# Substitutions in a nanobody against a Sphingomonas MPN domain-containing protein

The surface covered by this nanobody (VHH) consisted of a helix and neighbouring loops on its target, an MPN domain-containing protein from Sphingomonas. The helix presented aliphatic side chains alongside arginines, and the loops added acidic, polar and hydrophobic groups. All structures and outcomes described here were predicted by a model, and none was measured in an experiment.

Target sequence, possibly one domain of the protein: MTAALKERVSDRQSIHDWKTLADYLRCVIGHSTAEHFRVLYMDSGNKLIADETLAIGTYDSVEVFPREVLSKALLCGAAAIVLAHNHPSGNAEPSIADVRMTRRIMALAKELNIDVHDHIIVTRQGQSSLRTLGLMRP

Starting nanobody: QLQLVESGGGLVQAGGSLRLSCTASGSVEDMGWFRQGPGKEREFVAYITRIDGATYYADSVKGRFTISRDNAKNTLYLQMNSLKSEDTAVYYCAANKSPDSPDDVWGKGTRVTVSS

The predicted pose of the binder on its target:
């Protein structure tokens, strides 16, 4: 299941197939009992070039360093990234801390000409998108 | 220890208005309102930054609700106009304590009931 979903994400050229992406992320981190912060690094054609869990936290929080997210993006030559993490509680709504961290990454990424496509929060049974919630506009 | 206390909830008729307040016992960074309706998951309502006061709203409340803050009083507000029955919920205040904190601080909530 996970390998097949990762292969489908790797073959996609468009971020707009977010259902496949959300299913993949739920499979990989959605059942974890700790928060995992994961980044999908993509080239200019939106093909996946790296897929990394950058931090593992506690049941209800994870500390994320924007410098580490963006340094990996530069090293692997990413033109765009998708941010993701899980909520072990089962509630896919973002925290204030999630929003703040996302916007910090967006501000830095903008200066580096790296697009932040979305931040997807997954749970065992659902997901949310900070972009769809309107929390990622400048 | 930082505490958030909501107030201003109550019973209001559809089409009416209500103003919620949330007072923090100390300085806080970004703040927001969330709500949980009967039998539903908690959902985002509105968010306001500390630095420049930028505001963000869930689509379901845009144009009807206005978030604001008074940093001198450590107080967050939610002006709710044109209330609908689907706005019935317990409303929670949440805040980020410091720029580097990965955790939110949450209030205990205040109930808003919108009747026909």
């Amino acid at each position: 299941m996970t390998a097949a979903l990762k292969e489908r994400v790797s073959d996609r050229q468009s971020i707009h197939d977010w259902k496949t992406l959300a299913d993949y992320l739920r499979c990989v981190i959605g059942h974890s009992t700790a928060e995992h912060f994961r980044v999908l690094y993509m080239d200019s054609g939106n093909k996946l070039i790296a897929d990394e869990t950058l931090a593992i936290g506690t049941y209800d929080s994870v500390e994320v360093f924007p410098r580490e997210v963006l340094s990996k993006a530069l090293l692997c030559g990413a033109a765009a990234i998708v941010l993701a993490h899980n909520h072990p509680s089962g509630n896919a709504e973002p925290s204030i801390a999630d929003v703040r961290m996302t916007r910090r990454i967006m501000a830095l990424a903008k200066e580096l000409n790296i697009d932040v496509h979305d931040h997807i929060i997954v749970t065992r049974q659902g997901q949310s998108s900070l972009r769809t919630l309107g929390l990622m506009r400048p | 220890q930082l505490q958030l206390v909501e107030s201003g909830g109550g019973l209001v008729q559809a089409g009416g208005s209500l103003r919620l307040s949330c007072t923090a016992s100390g300085s806080v960074e970004d703040m927001g309102w969330f709500r949980q309706g009967p039998g539903k998951e908690r959902e985002f309502v509105a968010y306001i930054t500390r630095i420049d006061g930028a505001t963000y709203y869930a689509d379901s409340v845009k144009g009807r609700f206005t978030i604001s803050r008074d940093n001198a009083k450590n107080t967050l507000y939610l002006q709710m106009n044109s209330l609908k029955s689907e706005d019935t919920a317990v409303y929670y205040c949440a805040a980020n304590k410091s720029p580097d904190s990965p955790d939110d601080v949450w209030g205990k909530g205040t109930r808003v009931t919108v009747s026909s």

Residues are numbered sequentially along each chain, not by an antibody scheme. Each design was made from the incumbent, the best binder up to that point, and compared with it.

Design 1. The first substitution was Y to R at position 56, where the tyrosine lay against target R103 and hydrogen-bonded to it. Predicted binding was greatly reduced, and the starting design stayed the incumbent. The variant had no reliable placement on the target. A likely cause was repulsion between the new arginine and target R103.

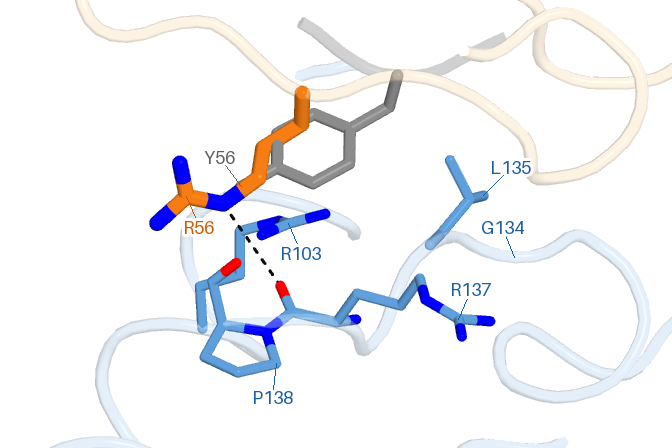
Y to R at position 56, with the old side chain in gray, the new one in orange and target residues, including R103, L135 and R137, in blue. Here and below, any dashes link polar atoms that lie close in one sampled model; only those that persist from model to model count as bonds in the text.

Design 2. This design combined D to N at position 30, D to K at position 100 and P to I at position 102. Binder D30 formed a salt bridge with target R100, binder D100 grazed target E63 and R104, and binder P102 brushed target S61, V62, E63 and A97. The modelled interaction got much weaker, and the set was dropped. No dependable complex emerged, and the loss could not be assigned to any single substitution.

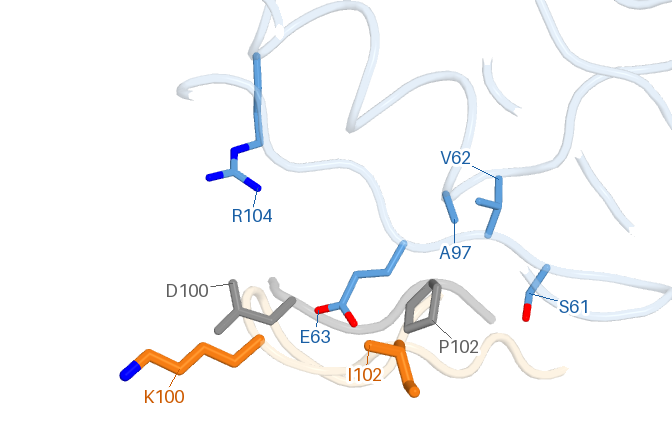
P to I at position 102 and D to K at position 100, overlaid on the earlier pose near target S61, V62, E63 and R104.

Design 3. E to Y at position 29 came with D to M at position 30 and D to N at position 103. Binder E29 only skimmed target R100, the salt-bridge partner of binder D30, while binder D103 hydrogen-bonded to target S61 near target D60. The combination was predicted to be strongly deleterious and was discarded. Its binding geometry was uncertain. Removing the charge at position 30 was a plausible cause, though the other substitutions may have contributed.

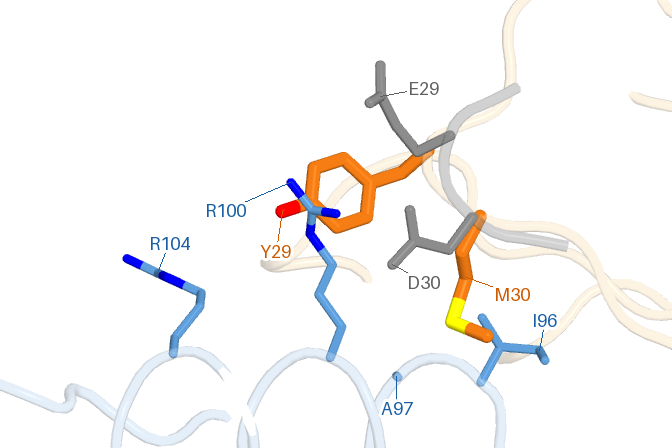
D to M at position 30 and E to Y at position 29, overlaid on the earlier pose near target I96, A97, R100 and R104.

Design 4. P to R at position 102 replaced the proline that lightly touched target A97 and the loop from S61 to E63. This was predicted to weaken binding sharply, so proline stayed. The variant could not be placed with confidence. The site may have been unable to accommodate a long side chain whose charge is costly to shield from water.

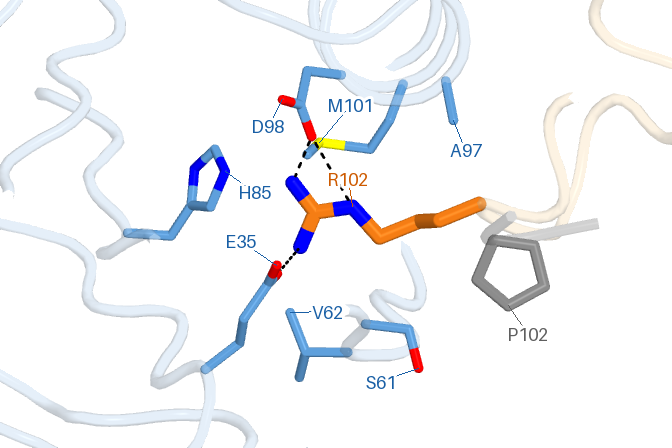
P to R at position 102, with target E35, V62, H85, D98 and M101.

Design 5. D to N at position 30 was made alone, at the salt bridge to target R100. Predicted binding was far lower, and aspartate was retained. No trustworthy pose remained. Asparagine is nearly the same size as aspartate but neutral, so the charge appeared to be what mattered. This substitution alone could have accounted for the outcome of design 2.

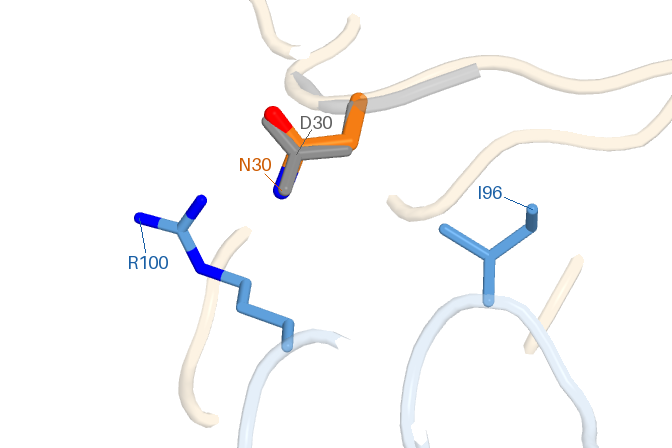
D to N at position 30, overlaid on the earlier pose beside target I96 and R100.

Design 6. N to D at position 96 altered a residue in marginal contact with target I96, A97 and R100. The modelled interaction got far weaker, and the incumbent stood. There was no reliable complex to inspect. An acid near an arginine can look attractive, but a carboxylate beside hydrophobic target I96 may have lost its water without gaining a well-placed partner.

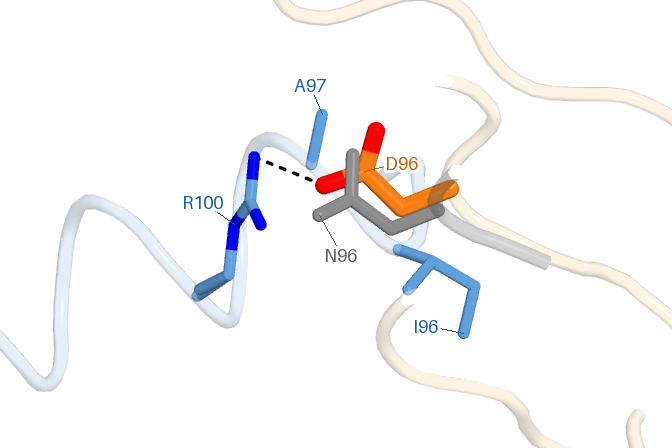
N to D at position 96, with target I96, A97 and R100.

Design 7. D to S at position 103 replaced the aspartate that hydrogen-bonded to target S61 and sat close to target D60. Predicted binding was greatly improved, and this design became the incumbent. The serine made only light contact with target S61 and A97, while binder P102 settled against target S61. Relief of repulsion between the two acids probably outweighed the lost hydrogen bond. Design 3 had also removed this charge, but losing binder D30 may have masked any benefit.

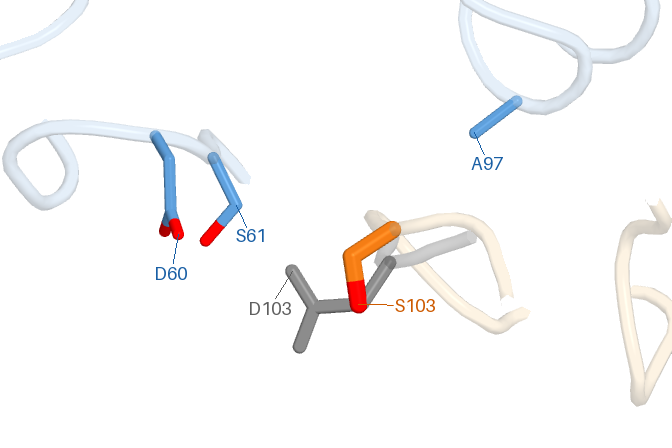
D to S at position 103, with target D60, S61 and A97.

Design 8. Next came Y to W at position 56. In the incumbent, the tyrosine hydrogen-bonded to target R103 and rested against target R103, L135 and R137. The substitution was predicted to be highly deleterious and was not kept. Tryptophan touched the same residues without the hydrogen bond. Its larger ring may have fitted poorly, although the contacts alone did not explain so large a loss.

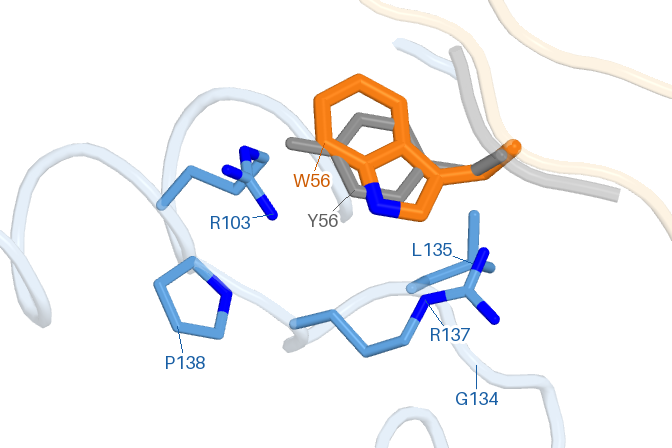
Y to W at position 56, with target R103, L135 and R137.

Design 9. T to A at position 49 shortened a residue with no consistent target contact. Predicted binding was essentially unchanged, so the incumbent remained. The alanine just reached target R103, which gained packing from binder Y47 and a salt bridge from binder D52, and binder Y56 hydrogen-bonded to the backbone of target R137. However, binder Y47 lost its packing with target L135, as did binder N96 with target I96. The gains and losses seemed to cancel.

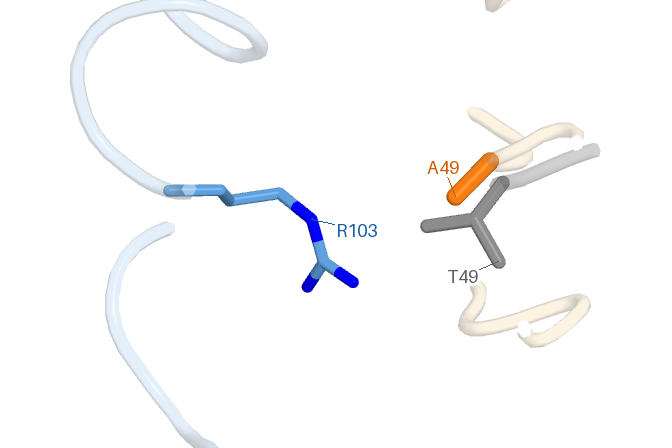
T to A at position 49, with target R103.

Design 10. D to N at position 30 was joined by Y to I at position 47 and A to V at position 94. Binder D30 paired with target R100, binder Y47 covered target I96, V99 and L135, and binder A94 grazed target I96. Together they were predicted to weaken binding severely, and none was carried forward. The pose was unreliable. The asparagine had been enough for a large loss in design 5, so little could be inferred about the other two positions.

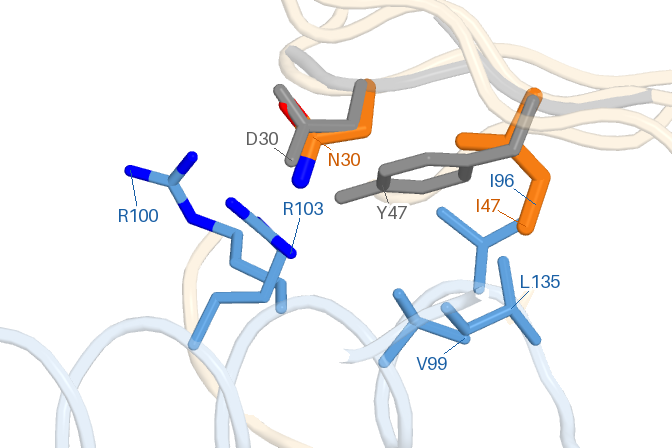
Y to I at position 47 and D to N at position 30, overlaid on the earlier pose near target I96, V99, R100 and L135.

Design 11. This design carried E to Y at position 29, T to A at position 49 and I to E at position 51. In the incumbent, E29 formed a salt bridge with target R100, and the other two had no stable target contact. The modelled interaction got stronger, and all three entered the new incumbent. Binder Y29 lay against target R100, and binder E51 formed a salt bridge with that arginine. Binder Y47, D52 and N96 shifted contacts as in design 9, and binder F34 gained contact with target S95. Since the alanine alone had been neutral, the gain plausibly came from giving target R100 both a ring and a new acid, though neither was tested alone.

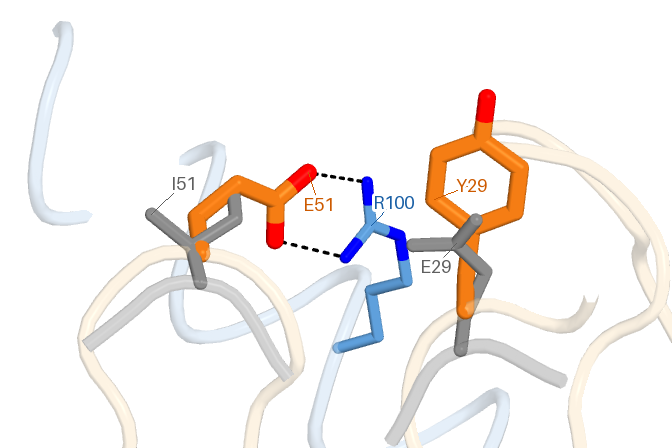
E to Y at position 29 and I to E at position 51, with target R100.

Design 12. D to I at position 104 replaced an aspartate that sat against target S95 and I96 and hydrogen-bonded to the backbone of target I96 and A97. Predicted binding was drastically reduced, and the aspartate stayed. No credible placement was found. Backbone NH groups at the start of a helix need hydrogen-bond acceptors, so the aspartate probably supplied a cap that isoleucine could not.

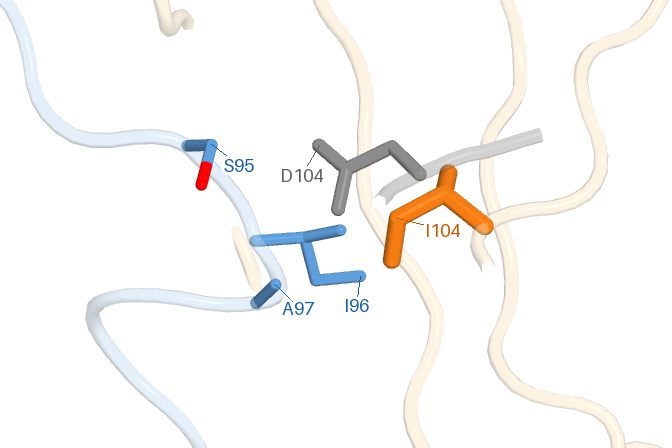
D to I at position 104, with target S95, I96 and A97.

Design 13. Y to F at position 56 removed the hydroxyl from a tyrosine that now contacted target V99, R103, L135 and R137, with hydrogen bonds to R103 and the R137 backbone. The substitution was predicted to be neutral and was not adopted. Phenylalanine lost the hydrogen bonds and the contact with target V99 but kept the remaining packing. The ring therefore seemed more important than the hydroxyl, which pointed to size or shape as the problem with tryptophan.

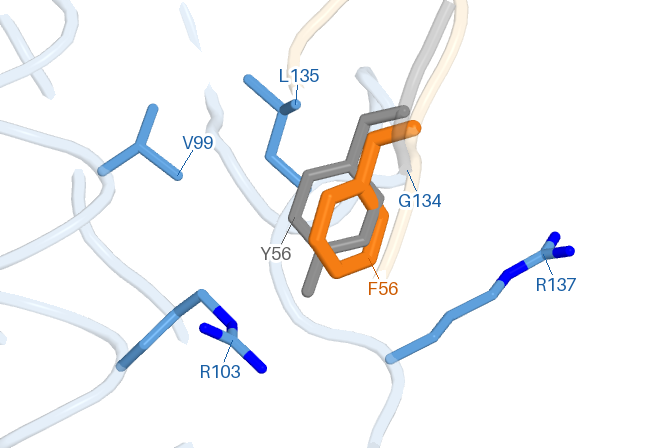
Y to F at position 56, with target V99, R103, L135 and R137.

Design 14. Y to R at position 56 was repeated in the current incumbent, where the tyrosine had the contacts just described. The modelled interaction got weaker, though less dramatically than in design 1, and tyrosine was retained. The arginine lay along target L135 and R137 and hydrogen-bonded to the backbone of target R137 and P138. Its charge sat close to target R103, however, and that repulsion, along with the missing ring, probably outweighed those bonds.

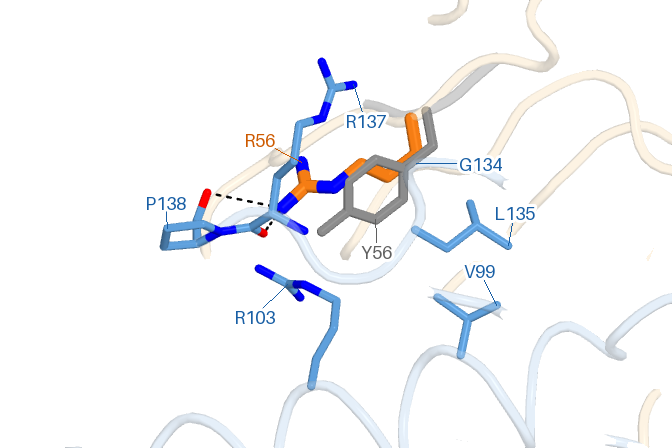
Y to R at position 56, with target R103, L135, R137 and P138.

Design 15. M to A at position 31 trimmed a residue that only brushed target I96. Predicted binding was about the same, and methionine stayed. Alanine made similarly faint contact, suggesting that the longer side chain added little to the interface.

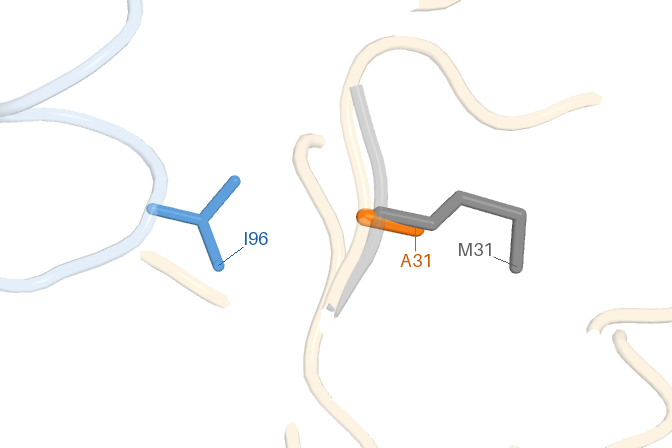
M to A at position 31, with target I96.

Design 16. P to L at position 102 replaced a proline that now rested on target E63. The substitution was predicted to be beneficial, giving a new incumbent. Leucine nestled among target F37, V62, V64, H85 and M101, and its backbone hydrogen-bonded to that of V62. Binder D100 gained a backbone-to-backbone hydrogen bond with target V64 and contact with target F65. Binder N96 met target A97, while binder E51 lost its salt bridge to target R100. Leucine probably filled a largely hydrophobic pocket unsuited to arginine, and it offered a backbone NH that proline lacks. Isoleucine in design 2 had been confounded by the loss of binder D30.

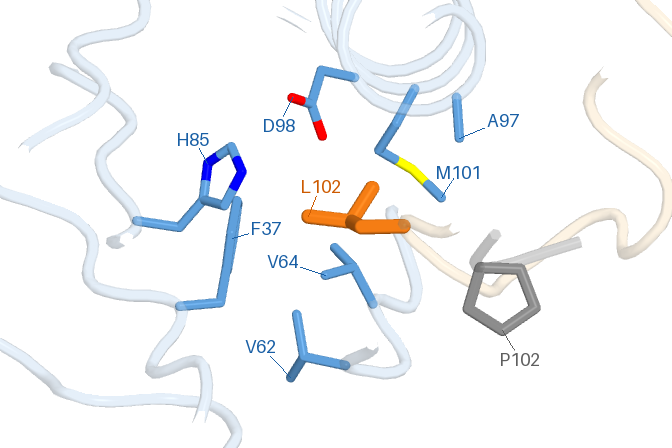
P to L at position 102, with target F37, V62, V64, H85 and M101.

Design 16 was the best overall, with a confidently modelled interface and predicted binding greatly improved over the start. It carried E to Y at position 29, T to A at position 49, I to E at position 51, P to L at position 102 and D to S at position 103.

Final nanobody: QLQLVESGGGLVQAGGSLRLSCTASGSVYDMGWFRQGPGKEREFVAYIAREDGATYYADSVKGRFTISRDNAKNTLYLQMNSLKSEDTAVYYCAANKSPDSLSDVWGKGTRVTVSS

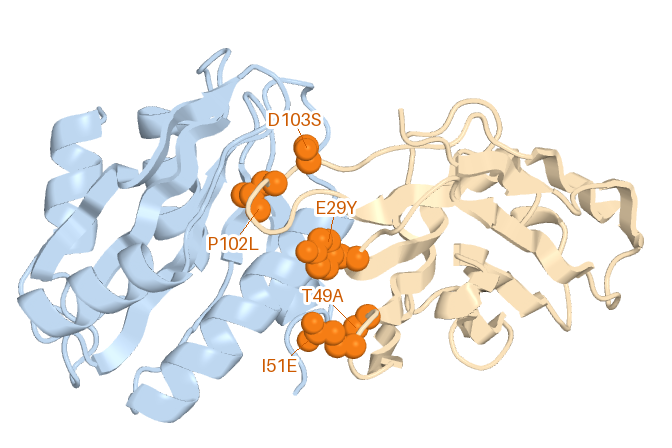
The whole final complex, with the target in pale blue, the binder in pale orange and the side chains that differ from the start as orange spheres.

Along the target helix, the predictions favored an aspartate at binder position 30 to pair with target R100, and another at position 104 to meet the backbone of target I96 and A97. They favored tyrosine or phenylalanine at position 56, against target R103, L135 and R137. Binder F34, F44 and Y47 supplied further aromatic packing and binder D52 paired with target R103, although none was varied alone. Binder Y29, A49 and E51 were favored as a group.

Beside the target loop from D60 to F65, the predictions favored leucine at position 102 for the hydrophobic pocket and a small, neutral serine at position 103. They disfavored removing the acids at positions 30 and 104, having an acid at position 96 or 103, and placing arginine at position 56 or 102 or tryptophan at position 56.